Side-chain edits to an antibody Fv modelled against a lipoyl-binding domain-containing protein

The target was a lipoyl-binding domain-containing protein from an unclassified Candidatus Omnitrophota bacterium.

Target sequence: MEVEVRVPDFEDVEKVTVSYWHFKEGDQVEEGKDLVEVATEKAVFNIPAPCSGILKTQVVKEGETIRPSEVIAVIQRQ

Starting heavy and light chains, each numbered sequentially: VH: QVQLVQSGSEVKKPGASVTVSCKASGYDFIYEIMHWVRQAPGQGLEWIGWIYPDVGMTNYGQKFEDRVSMTRETSISTAYMELRSLRSDDTAVYYCLTRLKRGGSTKRYWGQGTLVTVSS VL: DIQMTQSPSTLSASVGDRVTITCRASQTVGTSVAWYQQKPGKAPNILIYKASNLVNGVPARFSGGGSGTEFTLTISGLQPDDFATYYCQQSQREPWTFGQGTKVEIK

Predicted complex (target, then binder):
Amino acid sequence: MEVEVRVPDFEDVEKVTVSYWHFKEGDQVEEGKDLVEVATEKAVFNIPAPCSGILKTQVVKEGETIRPSEVIAVIQRQ
Amino acid sequence: QVQLVQSGSEVKKPGASVTVSCKASGYDFIYEIMHWVRQAPGQGLEWIGWIYPDVGMTNYGQKFEDRVSMTRETSISTAYMELRSLRSDDTAVYYCLTRLKRGGSTKRYWGQGTLVTVSS
Amino acid sequence: DIQMTQSPSTLSASVGDRVTITCRASQTVGTSVAWYQQKPGKAPNILIYKASNLVNGVPARFSGGGSGTEFTLTISGLQPDDFATYYCQQSQREPWTFGQGTKVEIK
Repeated sequence: MEVEVRVPDFEDVEKVTVSYWHFKEGDQVEEGKDLVEVATEKAVFNIPAPCSGILKTQVVKEGETIRPSEVIAVIQRQ
Repeated sequence: QVQLVQSGSEVKKPGASVTVSCKASGYDFIYEIMHWVRQAPGQGLEWIGWIYPDVGMTNYGQKFEDRVSMTRETSISTAYMELRSLRSDDTAVYYCLTRLKRGGSTKRYWGQGTLVTVSS
Repeated sequence: DIQMTQSPSTLSASVGDRVTITCRASQTVGTSVAWYQQKPGKAPNILIYKASNLVNGVPARFSGGGSGTEFTLTISGLQPDDFATYYCQQSQREPWTFGQGTKVEIK
């Protein structure tokens, strides 16, 4: 079962940059653990994994941008 | 139709805790940040913090960080705000609110408010 | 924290008047300002977002302007329904902060 991870709908933010992935594709991730660090023009946030499983897809690479509410990762739930 | 329905009014003594609930309907609760604000009687508005329900990610105002906990139960589309160690100056109407983008425009939806009275 | 200072605190006006409420931020907030209308016993309703964008369904007599540190809400041709308290709010930086409010009263 695949679970999508989305960028939160931050107020008045048009784009978000991936600063750092804490895991790589194929890694086991645990629910609640920081998955990816993202930066806005206002602040830096860590998005935690919503479930335990295998990090299947990183939709954007470090240094690339994504919009709020878009899918940033896919986790294959265990 | 988007709706946020909050729990009923509460009367508490100083030092107690209160939990206000906010049940959402008419939109995808999991993927929308929910904010909490309060308004003391005859006063302006004060932001408390937010929760992103999908992962339970929270961000609290520094004033509240040591006393507030925001949680949710995604299966019933309900957010919760707990405020601990209540003082008389915590007497206020507490609101949940969310922002949705609909039809090329941003709209904000507020709960009806929950009066919390803290008195001896 | 970014302080939002509204003026005036109270404004007396007649139906048909043009009224302007100002809001000053203690540091730049770009255009990340919203304006709200609140009537007694009710939750606030948003009127303007991003300084100048009128929310769908809000009457065209409401307009917003400004950027940086100085912002205005203007009501052209005040109506009976417009007697209320108005708040500005910045969302550039957390914590969100609100102006202290401007009460618009019938003259």

All structures and binding outcomes described here were computational predictions, and none was measured.

The first mutant changed heavy Trp50 to Met and heavy Val55 to His. It ranked far lower than the starting design, which remained the reference. Heavy Trp50 had rested against target Phe10 and Phe45, and heavy Val55 against target Pro48 and Pro50. The mutant could not be placed reliably on the target, but a smaller side chain at one site and a more polar one at the other plausibly weakened this hydrophobic packing.

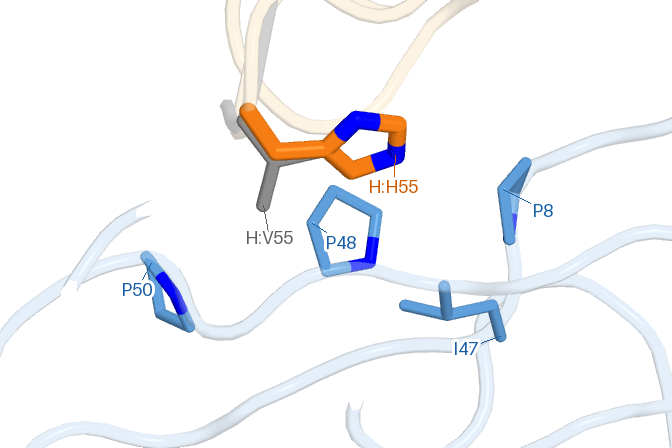
Heavy Val55 to His is overlaid on the earlier pose near target Pro8, Ile47, Pro48 and Pro50, with the old side chain gray, the new one orange and target residues blue. Here and below, any dashes link polar atoms that lie close in one sampled model; the discussion ignores those that don't recur across predictions.

Heavy Thr106 to Ser with heavy Lys107 to Phe underperformed in silico and was dropped. Neither position touched the target consistently before or after, so the contacts did not explain the result.

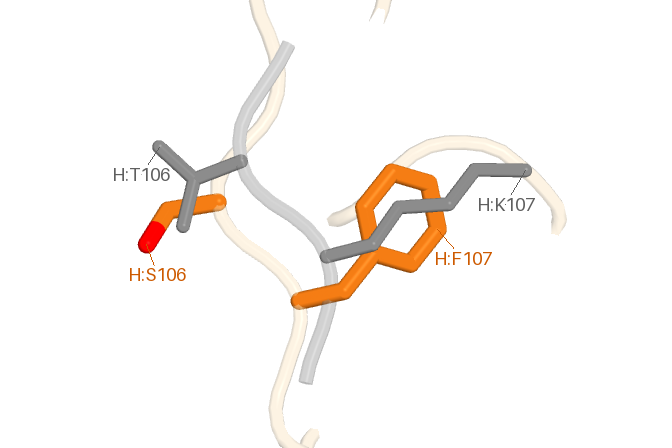
Heavy Thr106 to Ser and heavy Lys107 to Phe are shown, with no target residue near enough to draw.

Changing heavy Glu32 to Gly and heavy Arg108 to Tyr was strongly disfavored by the calculation. Glycine removed a negative charge near target Asp9, but tyrosine offered only a hydrogen bond to target Glu11 where arginine had formed a salt bridge. Heavy Ile33 also lost its backbone hydrogen bond to target Asp9 and its packing on target Phe10, perhaps because the adjacent glycine loosened the loop.

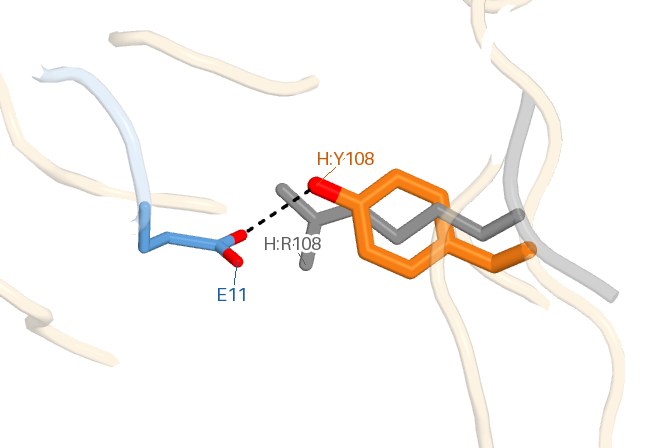
Heavy Arg108 to Tyr is shown with target Glu11.

Heavy Glu32 to Asn, paired with heavy Lys107 to Tyr, ranked higher and became the reference. Asparagine only grazed target Asp9, probably relieving charge repulsion without the flexibility of glycine. Heavy Met57 gained packing on target Phe10. Heavy Tyr107 made no lasting contact, and its share of the gain was unknown.

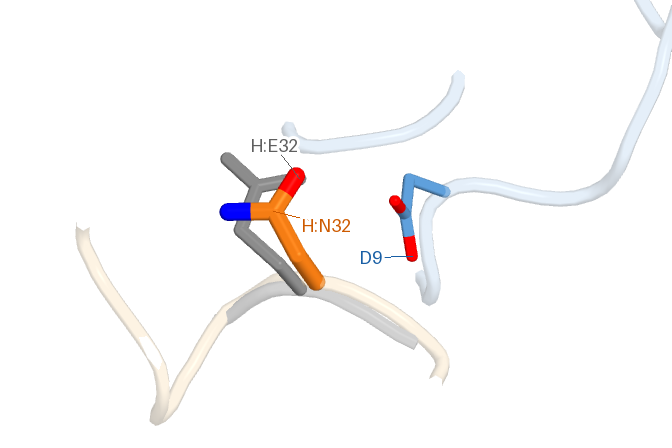
Heavy Glu32 to Asn is shown with target Asp9.

The next mutant carried heavy Arg99 to Ala and light Pro95 to Leu, and was expected to reduce affinity sharply. Alanine gave up the arginine's salt bridge to target Glu11 and hydrogen bond to the target Asp9 backbone. Heavy Tyr52 and Asp54 gained hydrogen bonds to the target Arg6 backbone, but heavy Trp50 left target Phe45, heavy Met57 left target Phe10, and light Ser91 lost its bond to target Lys42. Light position 95 stayed clear of the target, although removing its proline may have reshaped the loop.

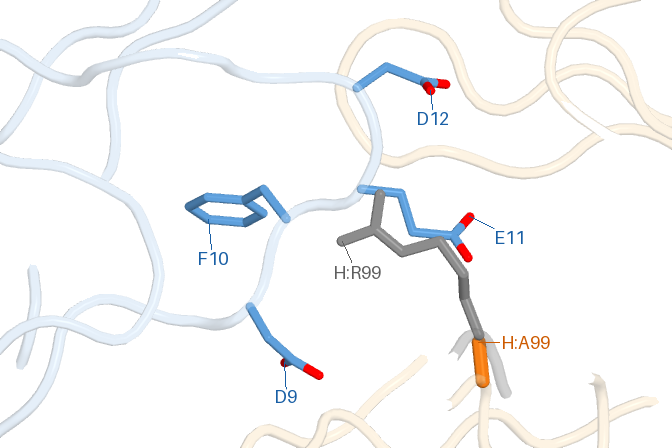
Heavy Arg99 to Ala is shown with target Asp9, Phe10, Glu11 and Asp12.

With heavy Ile33 to Asn and light Ser91 to Asp, the design ranked far lower. Heavy Ile33 had packed along target Pro8, Asp9 and Phe10, while light Ser91 had hydrogen-bonded to target Asp12 and, through a backbone bond, to target Lys42. No dependable pose emerged. Lost hydrophobic contact and a new negative charge beside an acidic loop were both plausible causes.

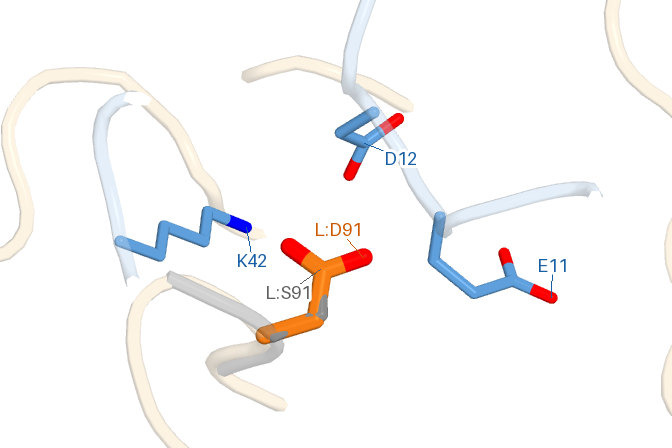
Light Ser91 to Asp is shown with target Glu11, Asp12 and Lys42.

Heavy Asn32 to His together with heavy Met57 to Leu outperformed the reference in silico and replaced it. Histidine, like asparagine, only brushed target Asp9. Leucine kept the methionine's contact with target Phe45 but not those with target Phe10 and Pro48, and heavy Asn59 now also packed on target Phe45. These shifts did not clearly account for the gain.

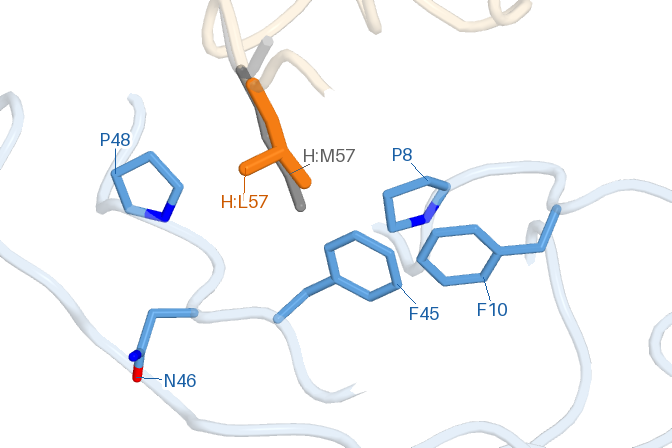
Heavy Met57 to Leu is shown with target Pro8, Phe10, Phe45, Asn46 and Pro48.

Heavy His35 to Lys combined with heavy Leu57 to Thr met strong disfavor in the calculation. Heavy His35 had made no persistent target contact, whereas heavy Leu57 had lain against target Phe45. The mutant's pose was uncertain. Threonine may have been too short and polar for that ring, or lysine may have disturbed the antibody's own packing.

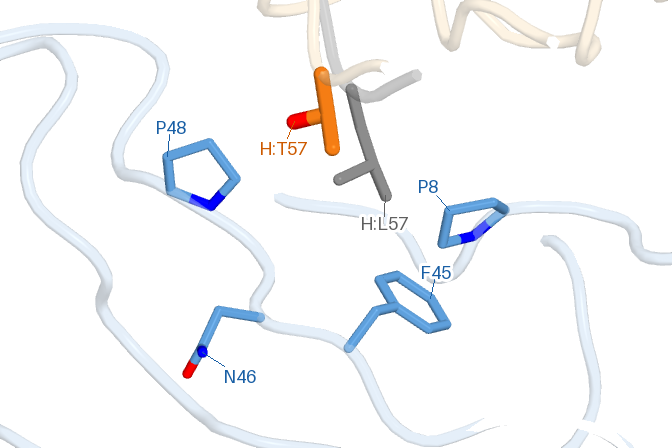
Heavy Leu57 to Thr is shown with target Pro8, Phe45, Asn46 and Pro48.

Heavy Asp54 to Gln and heavy Arg99 to Thr were together expected to enhance affinity, and this mutant became the reference. Aspartate had scarcely reached target Pro50, but the longer, neutral glutamine hydrogen-bonded to the backbone of target Glu4 and Arg6. Heavy Tyr52 also bonded to the target Arg6 backbone, and heavy Val55 added packing on target Ile47. Threonine barely met target Asp9 and Glu11, so the arginine's salt bridge was dispensable here. A better fit along the target's strand may have outweighed its loss.

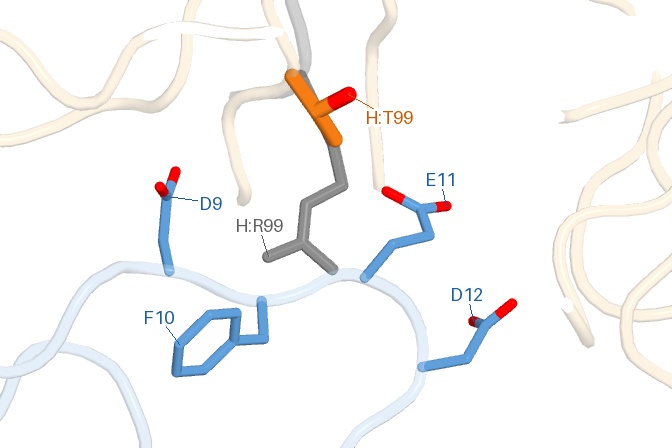
Heavy Arg99 to Thr is shown with target Asp9, Phe10, Glu11 and Asp12.

A mutant with heavy Leu57 to Phe and light Gln92 to Met underperformed by a wide margin in silico. Phenylalanine still touched target Phe45, and light Met92 gained a backbone hydrogen bond to target Lys42. However, heavy Trp50 lost target Phe45 and heavy Val55 lost target Ile47, suggesting that the rigid ring crowded its neighbors.

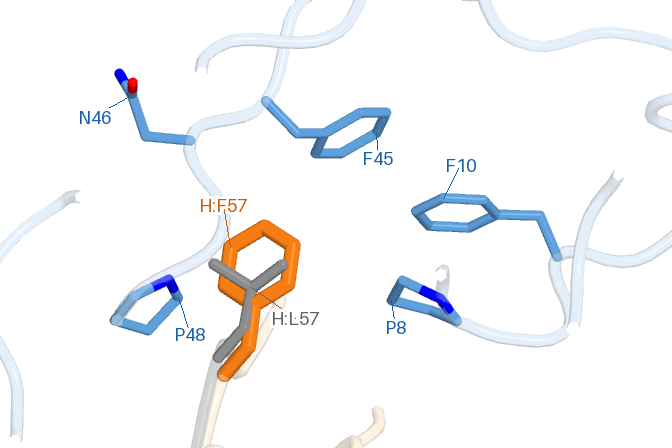
Heavy Leu57 to Phe is shown with target Pro8, Phe10, Phe45, Asn46 and Pro48.

Heavy Tyr52 to Leu with heavy Asn59 to Ser ranked far lower. Leucine still packed on target Pro8 but had no hydroxyl to bond to the target Arg6 backbone, and serine no longer reached target Phe45. Heavy Gln54 gained contact with target Pro50 but lost its own bond to target Arg6, while heavy Ile33 left target Pro8 and heavy Trp50 left target Phe45. The contacts across this face appeared to depend on one another.

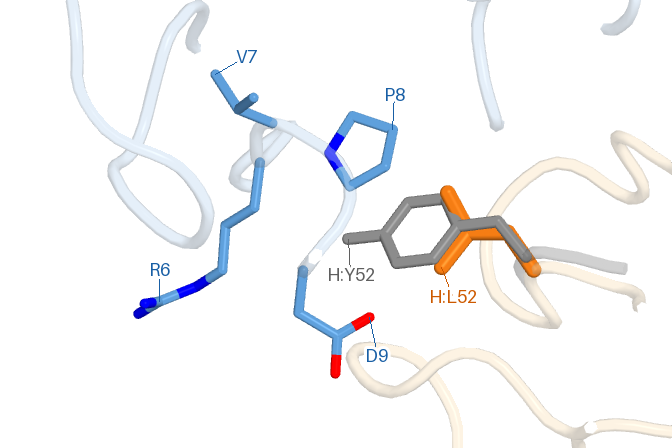
Heavy Tyr52 to Leu is shown with target Arg6, Val7, Pro8 and Asp9.

Changing heavy Gln54 to Trp and light Ser91 to Glu was expected to reduce affinity greatly. Tryptophan spread over target Val3 through Arg6 and Pro50, but without the glutamine's hydrogen bonds. Glutamate replaced the serine's bonds with a negative charge near target Asp12. Heavy His35 and light Lys50 gained polar contacts with target Glu11 and Asp12, respectively, yet heavy Arg108 lost its salt bridge, heavy Tyr52 its hydrogen bond and heavy Val55 its contact with target Ile47. Broader packing apparently could not offset these losses.

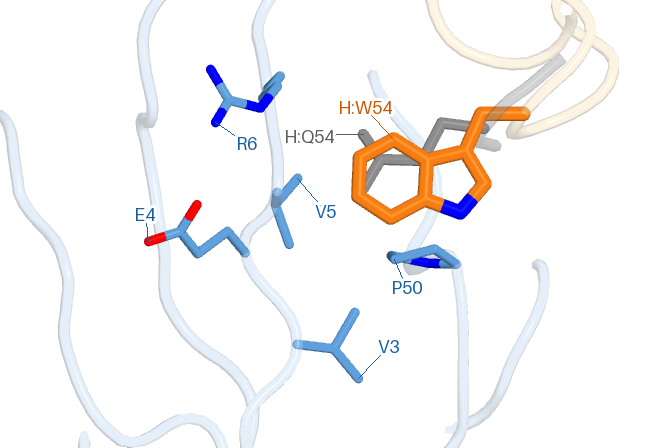
Heavy Gln54 to Trp is shown with target Val3, Glu4, Val5, Arg6 and Pro50.

Heavy Ile33 to Met and heavy Leu57 to Met left the ranking about level, so the reference stood. Heavy Met33 reproduced the isoleucine's contacts, and heavy Met57 reached target Pro8, Ile47 and Pro48 as well as Phe45. Both sites seemed to accept a flexible hydrophobic side chain, though the wider contact brought no predicted gain.

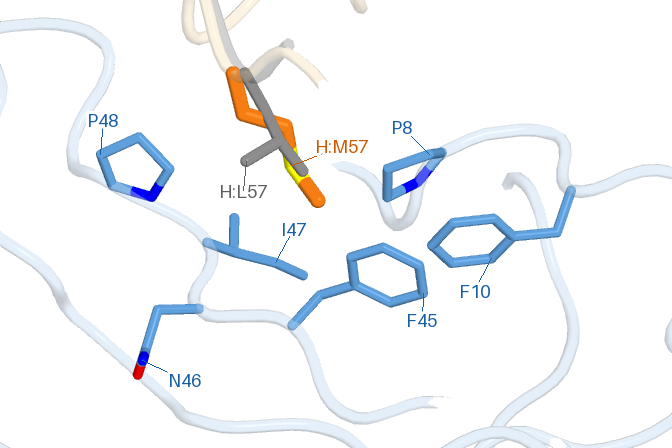
Heavy Leu57 to Met is shown with target Pro8, Phe10, Phe45, Asn46, Ile47 and Pro48.

Light Ser91 to Gln with light Gln92 to Trp performed much like the reference in silico and was not retained. Light Gln91 hydrogen-bonded to target Glu11 and Asp12, and the backbone bond to target Lys42 passed to light Trp92. Heavy Thr99 engaged target Glu11 while light Trp96 left it, and light Arg93 approached the like-charged target Lys42. Gains and losses probably cancelled.

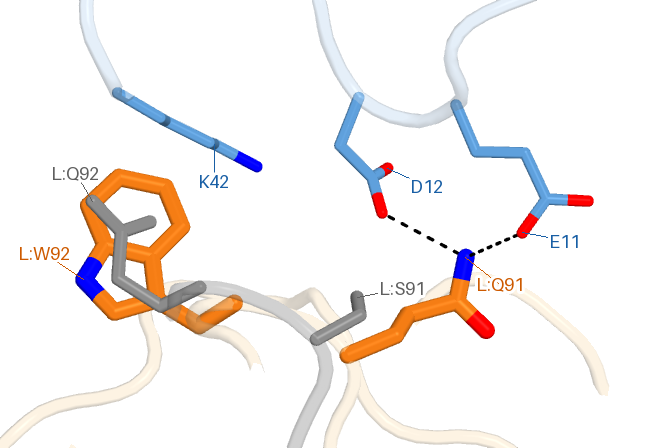
Light Ser91 to Gln and light Gln92 to Trp are shown with target Glu11, Asp12 and Lys42.

For light Ser32 to Ile and light Gln92 to Arg, expected affinity was essentially unchanged, and the reference was kept. Isoleucine traded a hydrogen bond to target Asp12 for packing. Arginine formed a salt bridge with target Glu41, as light Lys50 did with target Asp12. Light Ser91 lost its bond to target Asp12 and light Trp96 its contact with target Glu11, which may have offset the new charge pairs.

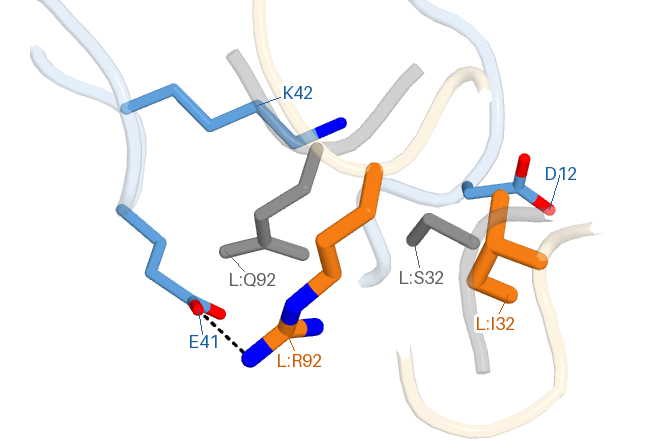
Light Gln92 to Arg and light Ser32 to Ile are shown with target Asp12, Glu41 and Lys42.

Heavy Tyr31 to Glu and heavy His32 to Arg were disfavored by the calculation. Glutamate kept contact with target Arg6 and added a salt bridge. Arginine only skimmed target Asp9 and Ser69, whereas histidine had hydrogen-bonded to target Asp9 in the current reference. Losing that bond or the tyrosine ring may have cost more than the charge pair returned.

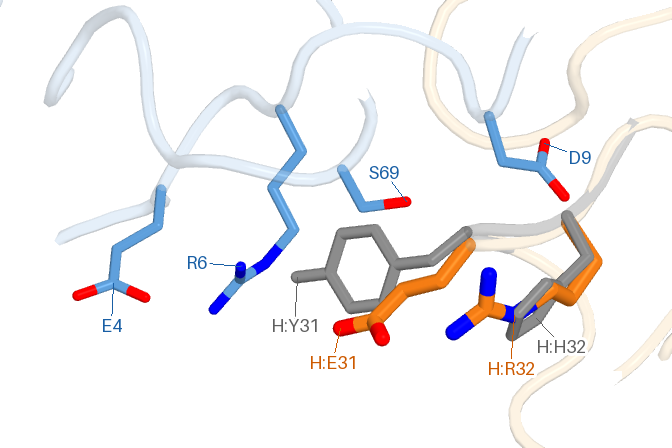
Heavy Tyr31 to Glu and heavy His32 to Arg are shown with target Glu4, Arg6, Asp9 and Ser69.

Heavy Thr99 to Tyr with light Ser91 to Gln ranked lower. Tyrosine packed on target Glu11. Glutamine kept the backbone bond to target Lys42 but bonded to target Glu11 instead of Asp12, and light Ser32 also lost target Asp12. Since light Gln91 had been tolerated in another pairing, the bulky tyrosine may have been the difficulty, although it was never tested alone.

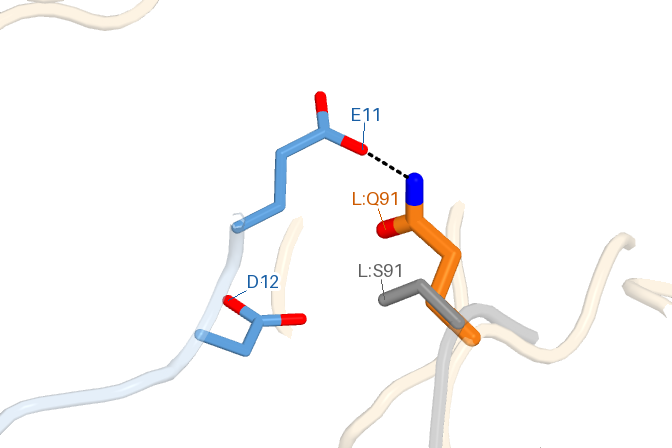
Light Ser91 to Gln is shown with target Glu11 and Asp12.

The best design overall was therefore the reference established by heavy Asp54 to Gln and heavy Arg99 to Thr. It also carried heavy Glu32 to His, Met57 to Leu and Lys107 to Tyr, with the light chain unchanged. It ranked far higher than the start, and its interface was predicted with confidence.

Final sequences: VH: QVQLVQSGSEVKKPGASVTVSCKASGYDFIYHIMHWVRQAPGQGLEWIGWIYPQVGLTNYGQKFEDRVSMTRETSISTAYMELRSLRSDDTAVYYCLTTLKRGGSTYRYWGQGTLVTVSS VL: DIQMTQSPSTLSASVGDRVTITCRASQTVGTSVAWYQQKPGKAPNILIYKASNLVNGVPARFSGGGSGTEFTLTISGLQPDDFATYYCQQSQREPWTFGQGTKVEIK

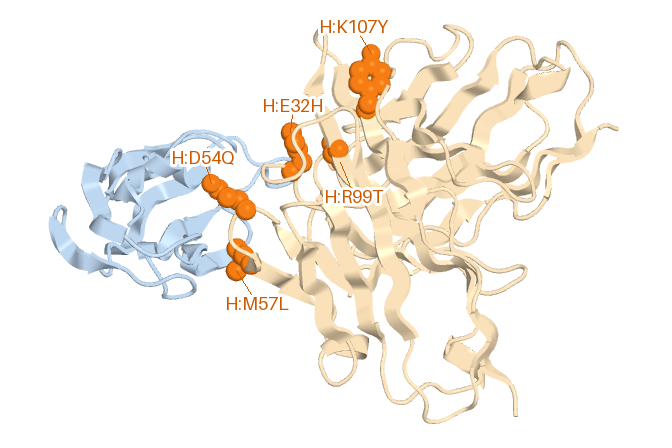
The final complex is shown with the target pale blue, the binder pale orange and side chains that differ from the start as orange spheres.

Because edits came in pairs, preferences at single positions remained inferences. Against the hydrophobic surface formed by target Pro8, Phe10, Phe45, Ile47, Pro48 and Pro50, the predictions favored heavy Trp50 and Val55, Ile or Met at heavy 33, and Leu or Met at heavy 57, supported by heavy Asn59. Along the strand bearing target Glu4 and Arg6, they favored side chains that hydrogen-bond to backbone, namely heavy Tyr52 and Gln54, with heavy Tyr31 packed alongside.

At the acidic loop of target Asp9, Glu11 and Asp12, the predictions favored heavy Arg108 as a charge partner and light Trp96 for packing, with neutral polar side chains around them: heavy His32 and Thr99, and light Ser32 and Ser91. They argued against negative charge at heavy 32 or light 91, polar replacements in the hydrophobic patch, and bulky rings at heavy 54, 57 or 99. Added contacts or salt bridges brought no predicted advantage when the surrounding hydrogen bonds and packing gave way.